Side-chain substitutions in a nanobody directed at a bacterial MarR-type protein

The target was a bacterial protein containing a MarR-type helix-turn-helix domain, a fold common among transcriptional regulators.

Its sequence was: MIANEKDLLDNLIIDWKEERPDLDASAMLIVGRILKLGKILEKSASIALQDNNINYTDLDVLATLRRSGKPFELTPKQLMKDVLITSGAMTALLDRLEKLDLIYRSPDANDGRIKNASLTKKGIKLIDKAIEIRFNEADESISMLNKIEKENLSVLLKKMTLYFDSK

The binder was a nanobody of 119 residues, with the starting sequence: QVQLVESGGGLVQPGGSLRLSCAASGFVSDILAMYWVRQAPGKGPEWLSHMNLVVDYKKYTDSVKGRFTISRDNAKNTLYLQMNSLKPDDTAVYYCVAAVRGEKTKEYWGQGTQVTVSS

Predicted complex (target, then binder):
Amino acid sequence: MIANEKDLLDNLIIDWKEERPDLDASAMLIVGRILKLGKILEKSASIALQDNNINYTDLDVLATLRRSGKPFELTPKQLMKDVLITSGAMTALLDRLEKLDLIYRSPDANDGRIKNASLTKKGIKLIDKAIEIRFNEADESISMLNKIEKENLSVLLKKMTLYFDSK
Amino acid sequence: QVQLVESGGGLVQPGGSLRLSCAASGFVSDILAMYWVRQAPGKGPEWLSHMNLVVDYKKYTDSVKGRFTISRDNAKNTLYLQMNSLKPDDTAVYYCVAAVRGEKTKEYWGQGTQVTVSS
């Protein structure tokens, strides 16, 4: 049924077999689909959050501060380590969140040259609401999979993330 | 604007105690966090303690932990630093600092109060 339908990646394999039959592109059935789904799912999350005036990378930072426990405060280095997807441009992202009054910046108690990011009351209220929207959207994004399929996919993806986290 | 005025410094013998005060005025409702910072002669600033007013959390640097206590009187908008078991190495100018809400977080500093620990 779904296995008989072709998507972009199935066609990619067919086309490359015709043009370079000496090459094996079958890994792209996994790698290509992960890359394509990554873009689709990030956009889906940002659309779900539009009414909160934040995008996915904004939520990633705010959620990281929120789940770190009181005082909801991390150094930029700790943030870079703990965010789910956000990479690069952390300074510009923190500046945007500060202008929105969702975080404030304060000297670290151990090294005053480091400027921590801390949630404001507005930031706490926003993320507590937005994270419910995010988790509901995430549930919907995998709703075509049954319970066994979700579990199997999660384990396989975890195997991959653990491999790359160790490098 | 926020104005910060420190007081309570002075000369004290080793092992003694002092209580520093920092009176805040102006737009005090915009204060998000307050700090005690000291600067000894010929040294850079040392951030000693802070109080996160958003979630009511306190933190201390290791050199003063157990000896110094930060506290605040919300009704008087006054921050305190209780300093016990003072050592000559604690000799410095002590500053109160506030992180204040704005388009960019602003730091406001008081003028400082001198603490001298010597026999």

The site on the target comprised a strand running from Y104 to P107, the neighbouring strand residue K115, helical residues including D95, E98 and K121, and loop residues including K70, P71, D101 and T120. Residues are numbered sequentially along each chain, without an antibody numbering scheme. Every structure and binding outcome described here was computed, and none was measured. Each step made one substitution in the best design so far, termed the reference, and was judged against it.

The first step made Y57->I in CDR2, and the variant was predicted to bind worse than the starting design. Y57 had rested against target K70 and P71, whereas with isoleucine no reliable model of the complex emerged. A short, branched side chain was presumably a poor replacement for a flat ring on this loop.

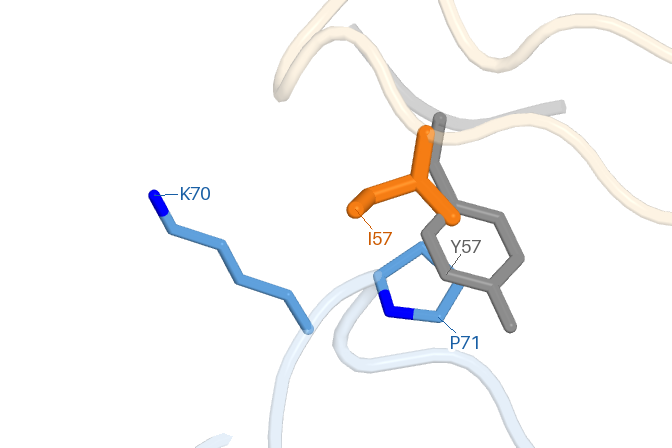
Y57->I beside target K70 and P71, with the old side chain in gray, the new one in orange and target residues in blue. These views use one predicted model apiece and draw its polar contacts as dashes; a bond that most other predictions lack is treated as absent in the text.

The predicted effect of T105->Y, in CDR3, was detrimental. T105 had hydrogen-bonded to target E98 through both its backbone and its side chain, bonded to the backbone of R105, and lain against Y104 and R105. The tyrosine variant could not be placed with confidence, suggesting that a large ring did not fit where the small threonine had.

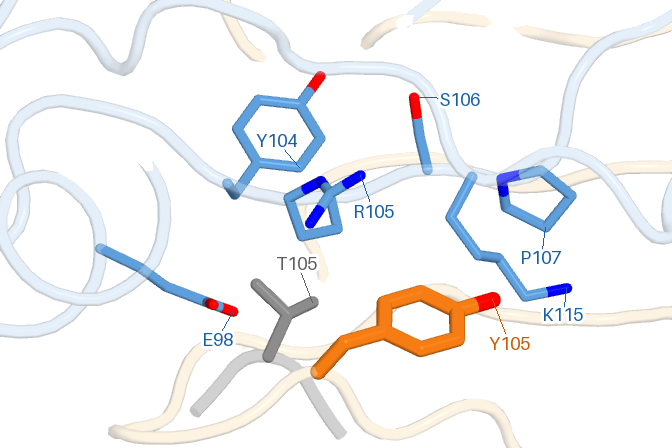
T105->Y among target E98, Y104, R105, S106, P107 and K115.

In the Y57->L variant, modelled binding was weaker than in the reference. The tyrosine's packing with target K70 and P71 again gave way to an uncertain binding mode. Leucine branches further from the backbone than isoleucine, so the shared result pointed to loss of the tyrosine ring as the likelier cause.

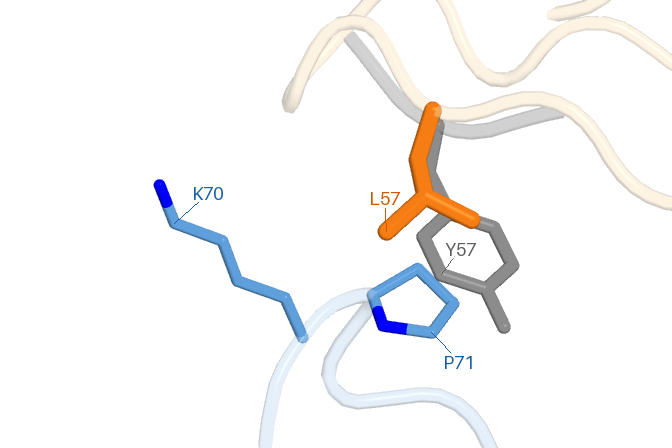
Y57->L beside target K70 and P71.

Relative to the reference, A99->V in CDR3 was predicted to bind better. Alanine had only grazed target R105, while valine packed against Y104, and binder Y35 gained a hydrogen bond to the backbone of target P107. The added methyl groups probably filled space beside the target's aromatic ring. This variant became the reference.

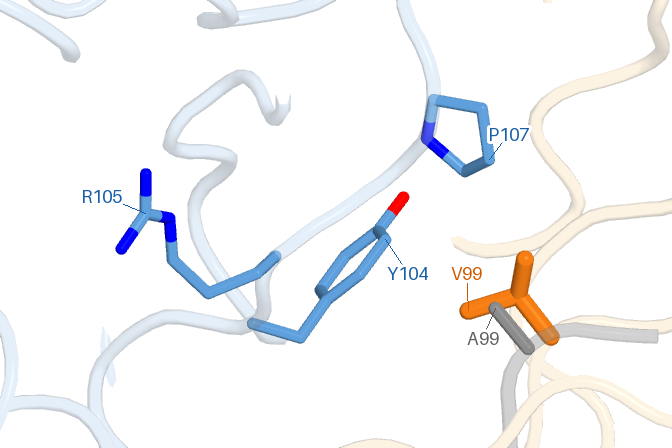
A99->V near target Y104, R105 and P107.

For V54->P in CDR2, essentially no effect on affinity was expected. Valine had touched target Y104, T120 and K121. Proline kept Y104 and T120, and binder N52 gained a hydrogen bond to the backbone of target P71, which may have offset the loss at K121. The substitution was not retained.

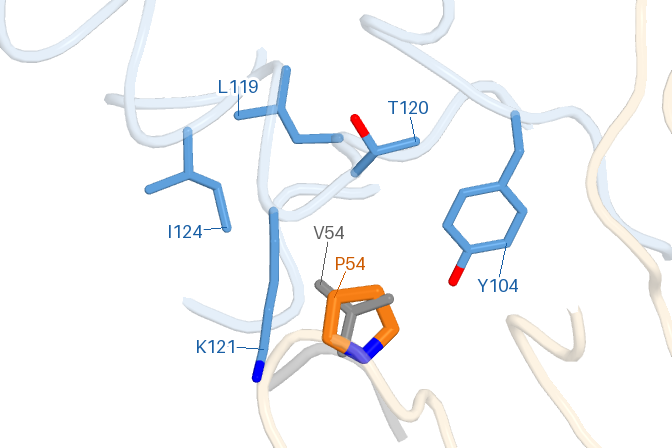
V54->P near target Y104, L119, T120, K121 and I124.

With T105->W, the computed association was far weaker than in the reference. Threonine had supplied hydrogen bonds to target E98 and the R105 backbone, along with packing on R105, and no dependable arrangement was found for tryptophan. Together with the tyrosine result, this implied a closely fitted polar position with little room for bulk.

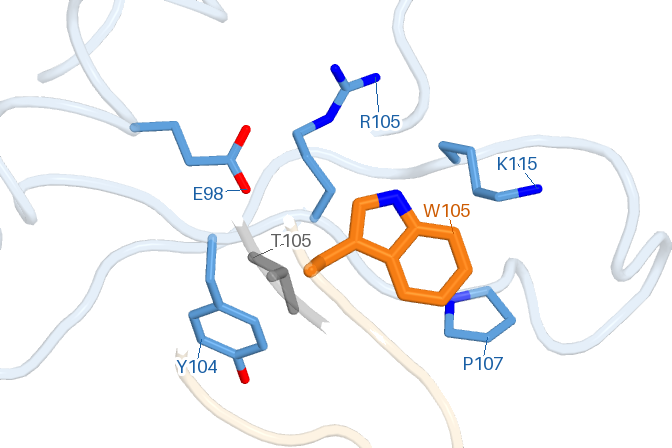
T105->W among target E98, Y104, R105, P107 and K115.

Compared with the reference, R101->L in CDR3 was predicted to bind worse. Binder R101 had formed a salt bridge with target D101, whereas leucine made only glancing contact with D101 and T120. A shorter, uncharged side chain cannot pair with the carboxylate, and it apparently found little nonpolar surface in exchange.

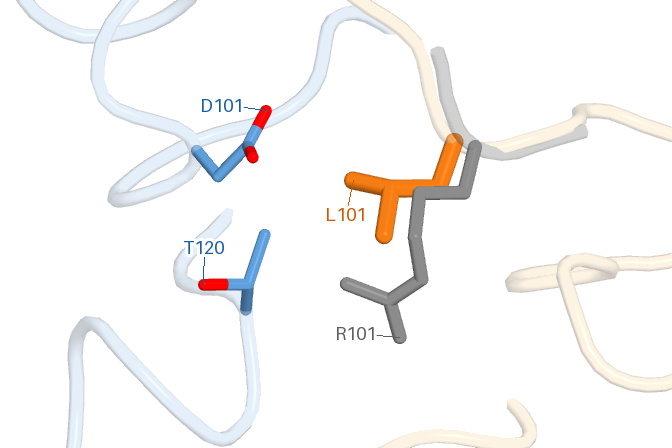
R101->L near target D101 and T120.

The effect of Y35->D, in CDR1, on modelled affinity was unfavourable. Tyrosine had lain against target P107 and hydrogen-bonded to its backbone, but aspartate made no lasting contact, probably because it was too short to reach. New packing between binder V99 and target S106 did not make up the difference.

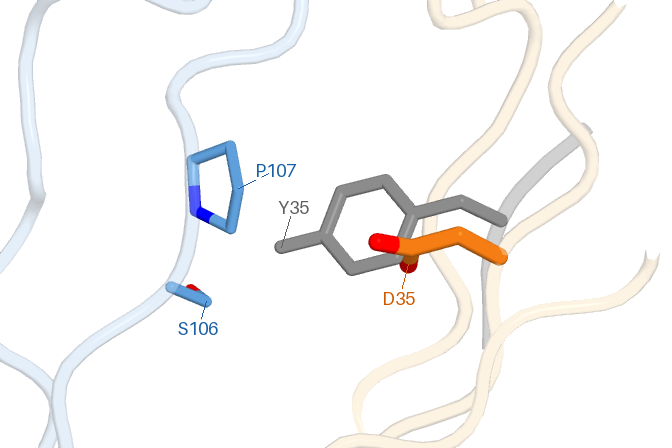
Y35->D near target S106 and P107.

In the V54->F variant, predicted binding was weaker than in the reference. Of valine's contacts with target Y104, T120 and K121, the larger phenylalanine kept only K121, suggesting that the ring could not settle into the same space. The design fell behind even though binder Y35 gained a hydrogen bond to target S106, and binder E103 a salt bridge to target K99.

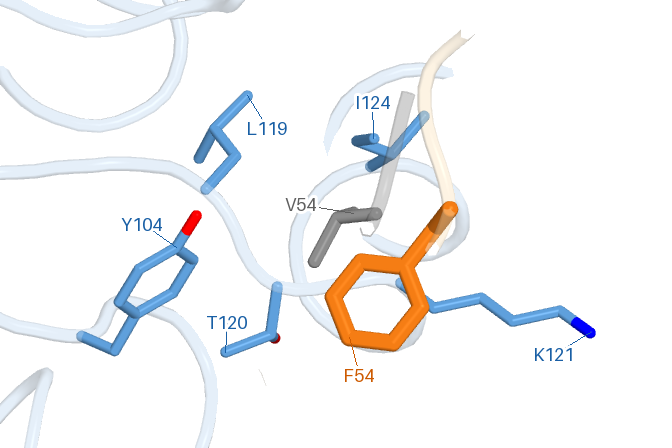
V54->F near target Y104, L119, T120, K121 and I124.

Set against the reference, K58->T in CDR2 was predicted to bind about equally well. Neither lysine nor threonine engaged the target consistently. A backbone hydrogen bond appeared between binder V55 and target K70, but it brought no clear advantage, and K58 was kept.

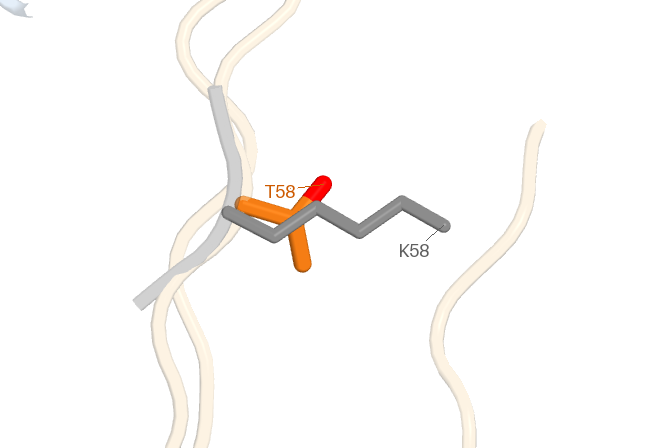
K58->T, with no target residue near enough to be drawn.

The expected effect of Y57->G on affinity was severely detrimental. Glycine removed the whole side chain that had covered target K70 and P71, and the nanobody's position became uncertain. The penalty exceeded those of isoleucine and leucine, perhaps because glycine offered no substitute surface and also made the backbone more flexible.

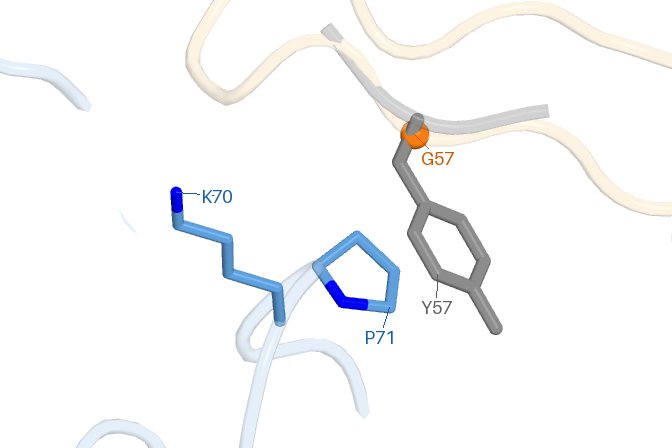
Y57->G beside target K70 and P71.

With E107->P in CDR3, the modelled interaction was weaker than in the reference. Binder E107 had packed against target P107 and formed a salt bridge with K115, and proline maintained neither contact. Those losses were a plausible cause, although proline's restricted backbone may also have disturbed the loop.

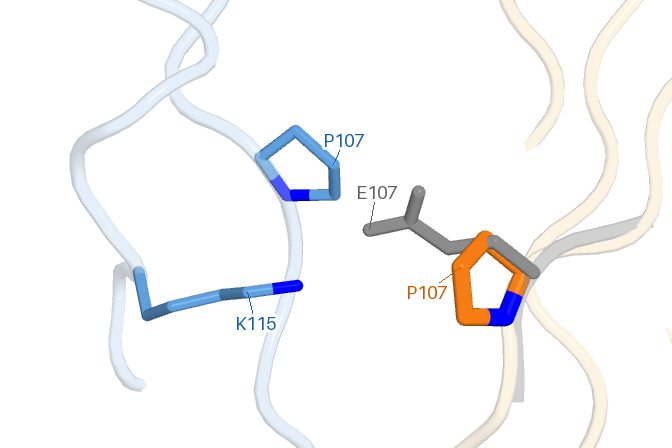
E107->P near target P107 and K115.

Relative to the reference, V54->E was predicted to bind better. Glutamate gave up valine's contact with target Y104, stayed against T120 and K121, and added a hydrogen bond to the K121 backbone. Binder V55 also gained its backbone bond to target K70, but that had appeared with K58->T without evident benefit. The glutamate's own hydrogen bond was therefore the likelier explanation. The new reference carried E54 and V99.

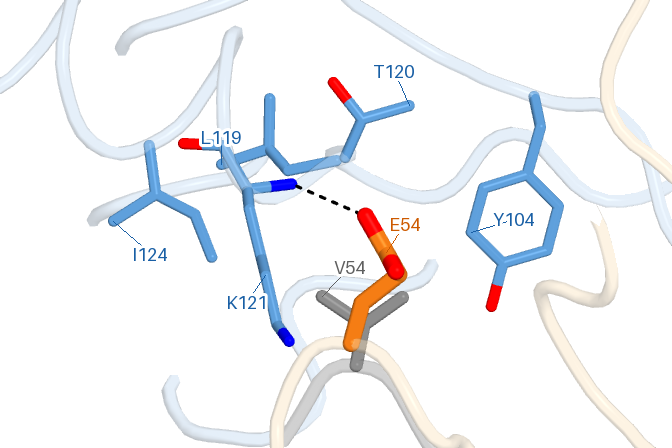
V54->E near target Y104, L119, T120, K121 and I124.

The computed effect of E107->W on affinity was beneficial. Glutamate's salt bridge with target K115 was lost, but tryptophan spread across R105, S106, P107 and K115 and hydrogen-bonded to the R105 backbone. Binder V99 also gained contact with target P107. The indole, a broad ring system with a hydrogen-bond donor, seemed to suit this strand better than a charge pair had. W107 joined E54 and V99 in the reference.

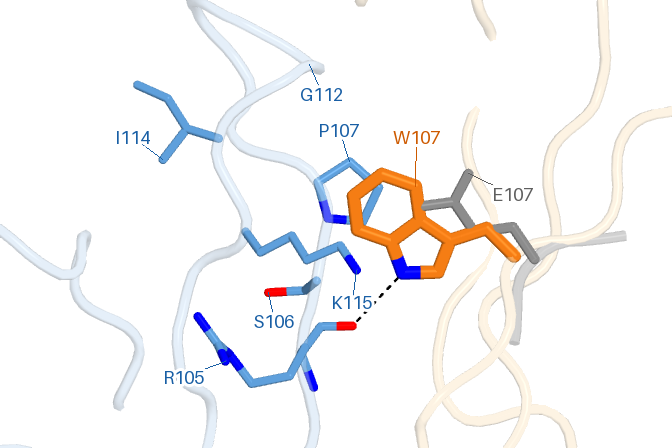
E107->W among target R105, S106, P107, G112, I114 and K115.

In the E54->I variant, predicted binding was weaker than in this reference. Isoleucine touched target Y104 as well as T120 and K121, and binder N52 came against target P71. A hydrocarbon side chain could not keep the hydrogen bond to the K121 backbone, however, and the added packing appeared to be worth less.

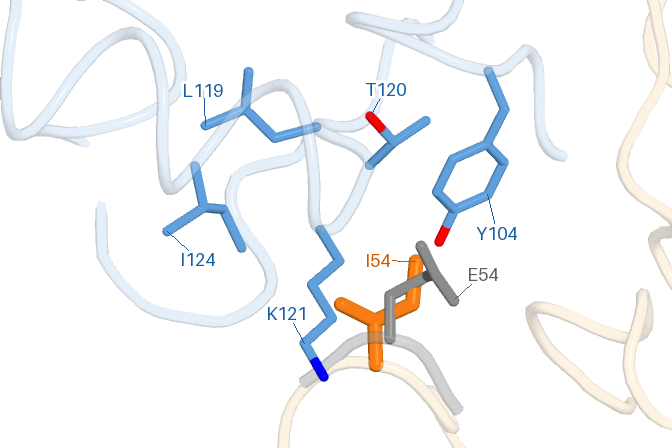
E54->I near target Y104, L119, T120, K121 and I124.

Compared with the reference, W107->L was predicted to bind worse. Leucine reached only target P107, losing the backbone hydrogen bond and the contacts with R105, S106 and K115. Binder V99 also lost its packing on target P107, as did binder T105 on target Y104 and R105. Tryptophan may thus have helped to seat the surrounding CDR3 residues.

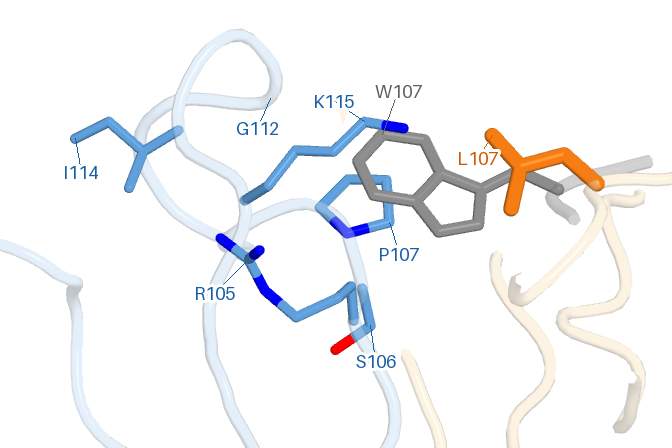
W107->L among target R105, S106, P107, G112, I114 and K115.

The reversion E54->V had a detrimental effect on predicted affinity. Valine recovered contact with target Y104 and kept T120 and K121, but the hydrogen bond to the K121 backbone disappeared, as did packing between binder E103 and target K99. The preference for glutamate over valine therefore held with W107 present.

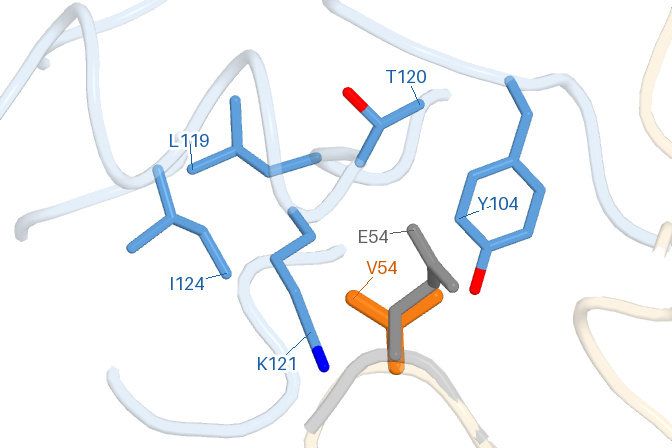
E54->V near target Y104, L119, T120, K121 and I124.

With K104->R in CDR3, modelled binding was about as strong as in the reference. Lysine had formed a salt bridge with target D95, whereas arginine merely brushed D95 and E98. The contacts did not explain why this cost so little, though the bridge may simply have been a minor contributor. K104 was kept.

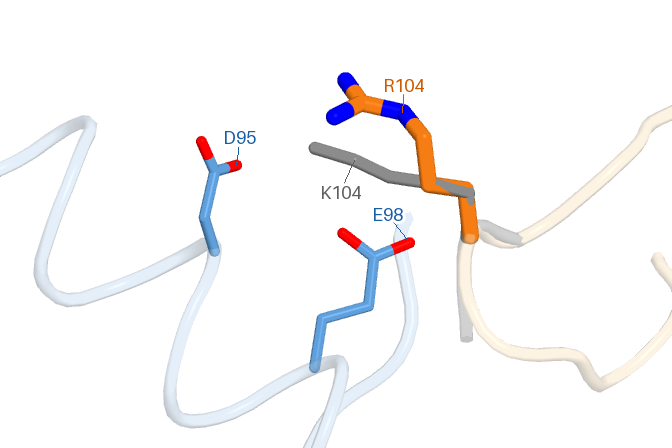
K104->R near target D95 and E98.

The best design overall combined A99->V, V54->E and E107->W. It was predicted to bind far better than the starting nanobody, although its interface was modelled with only moderate confidence.

Its sequence was: QVQLVESGGGLVQPGGSLRLSCAASGFVSDILAMYWVRQAPGKGPEWLSHMNLEVDYKKYTDSVKGRFTISRDNAKNTLYLQMNSLKPDDTAVYYCVAVVRGEKTKWYWGQGTQVTVSS

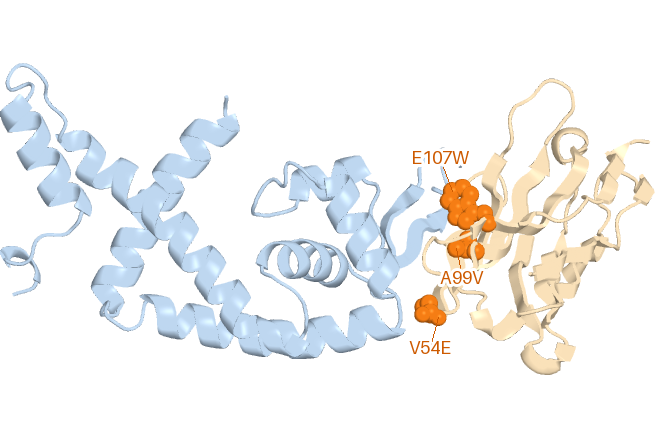
The final complex, with the target in pale blue, the binder in pale orange and the substituted side chains E54, V99 and W107 as orange spheres.

Taken together, the predictions favoured a binder that covered the target strand from Y104 to P107 and combined packing with hydrogen bonds to the target backbone. On the nanobody, this meant tryptophan at 107 to span the strand, a compact hydrophobic valine at 99, tyrosine at 35 to reach target P107, and a small, polar threonine at 105 to link target E98 and R105. Around that core, they favoured tyrosine at 57 against target K70 and P71, glutamate at 54 for the target K121 backbone, and arginine at 101 opposite target D101. Positions 58 and 104 each tolerated the one alternative tried.

The predictions disfavoured large aromatic residues at binder position 105, aliphatic residues or glycine at 57, aspartate at 35 and leucine at 101. They also argued against proline or leucine at 107, and against exchanging the glutamate at 54 for a purely hydrophobic side chain. Added bulk was favoured where it gained contact with the target, as at 99 and 107, and was best avoided where a small residue already made well-placed hydrogen bonds.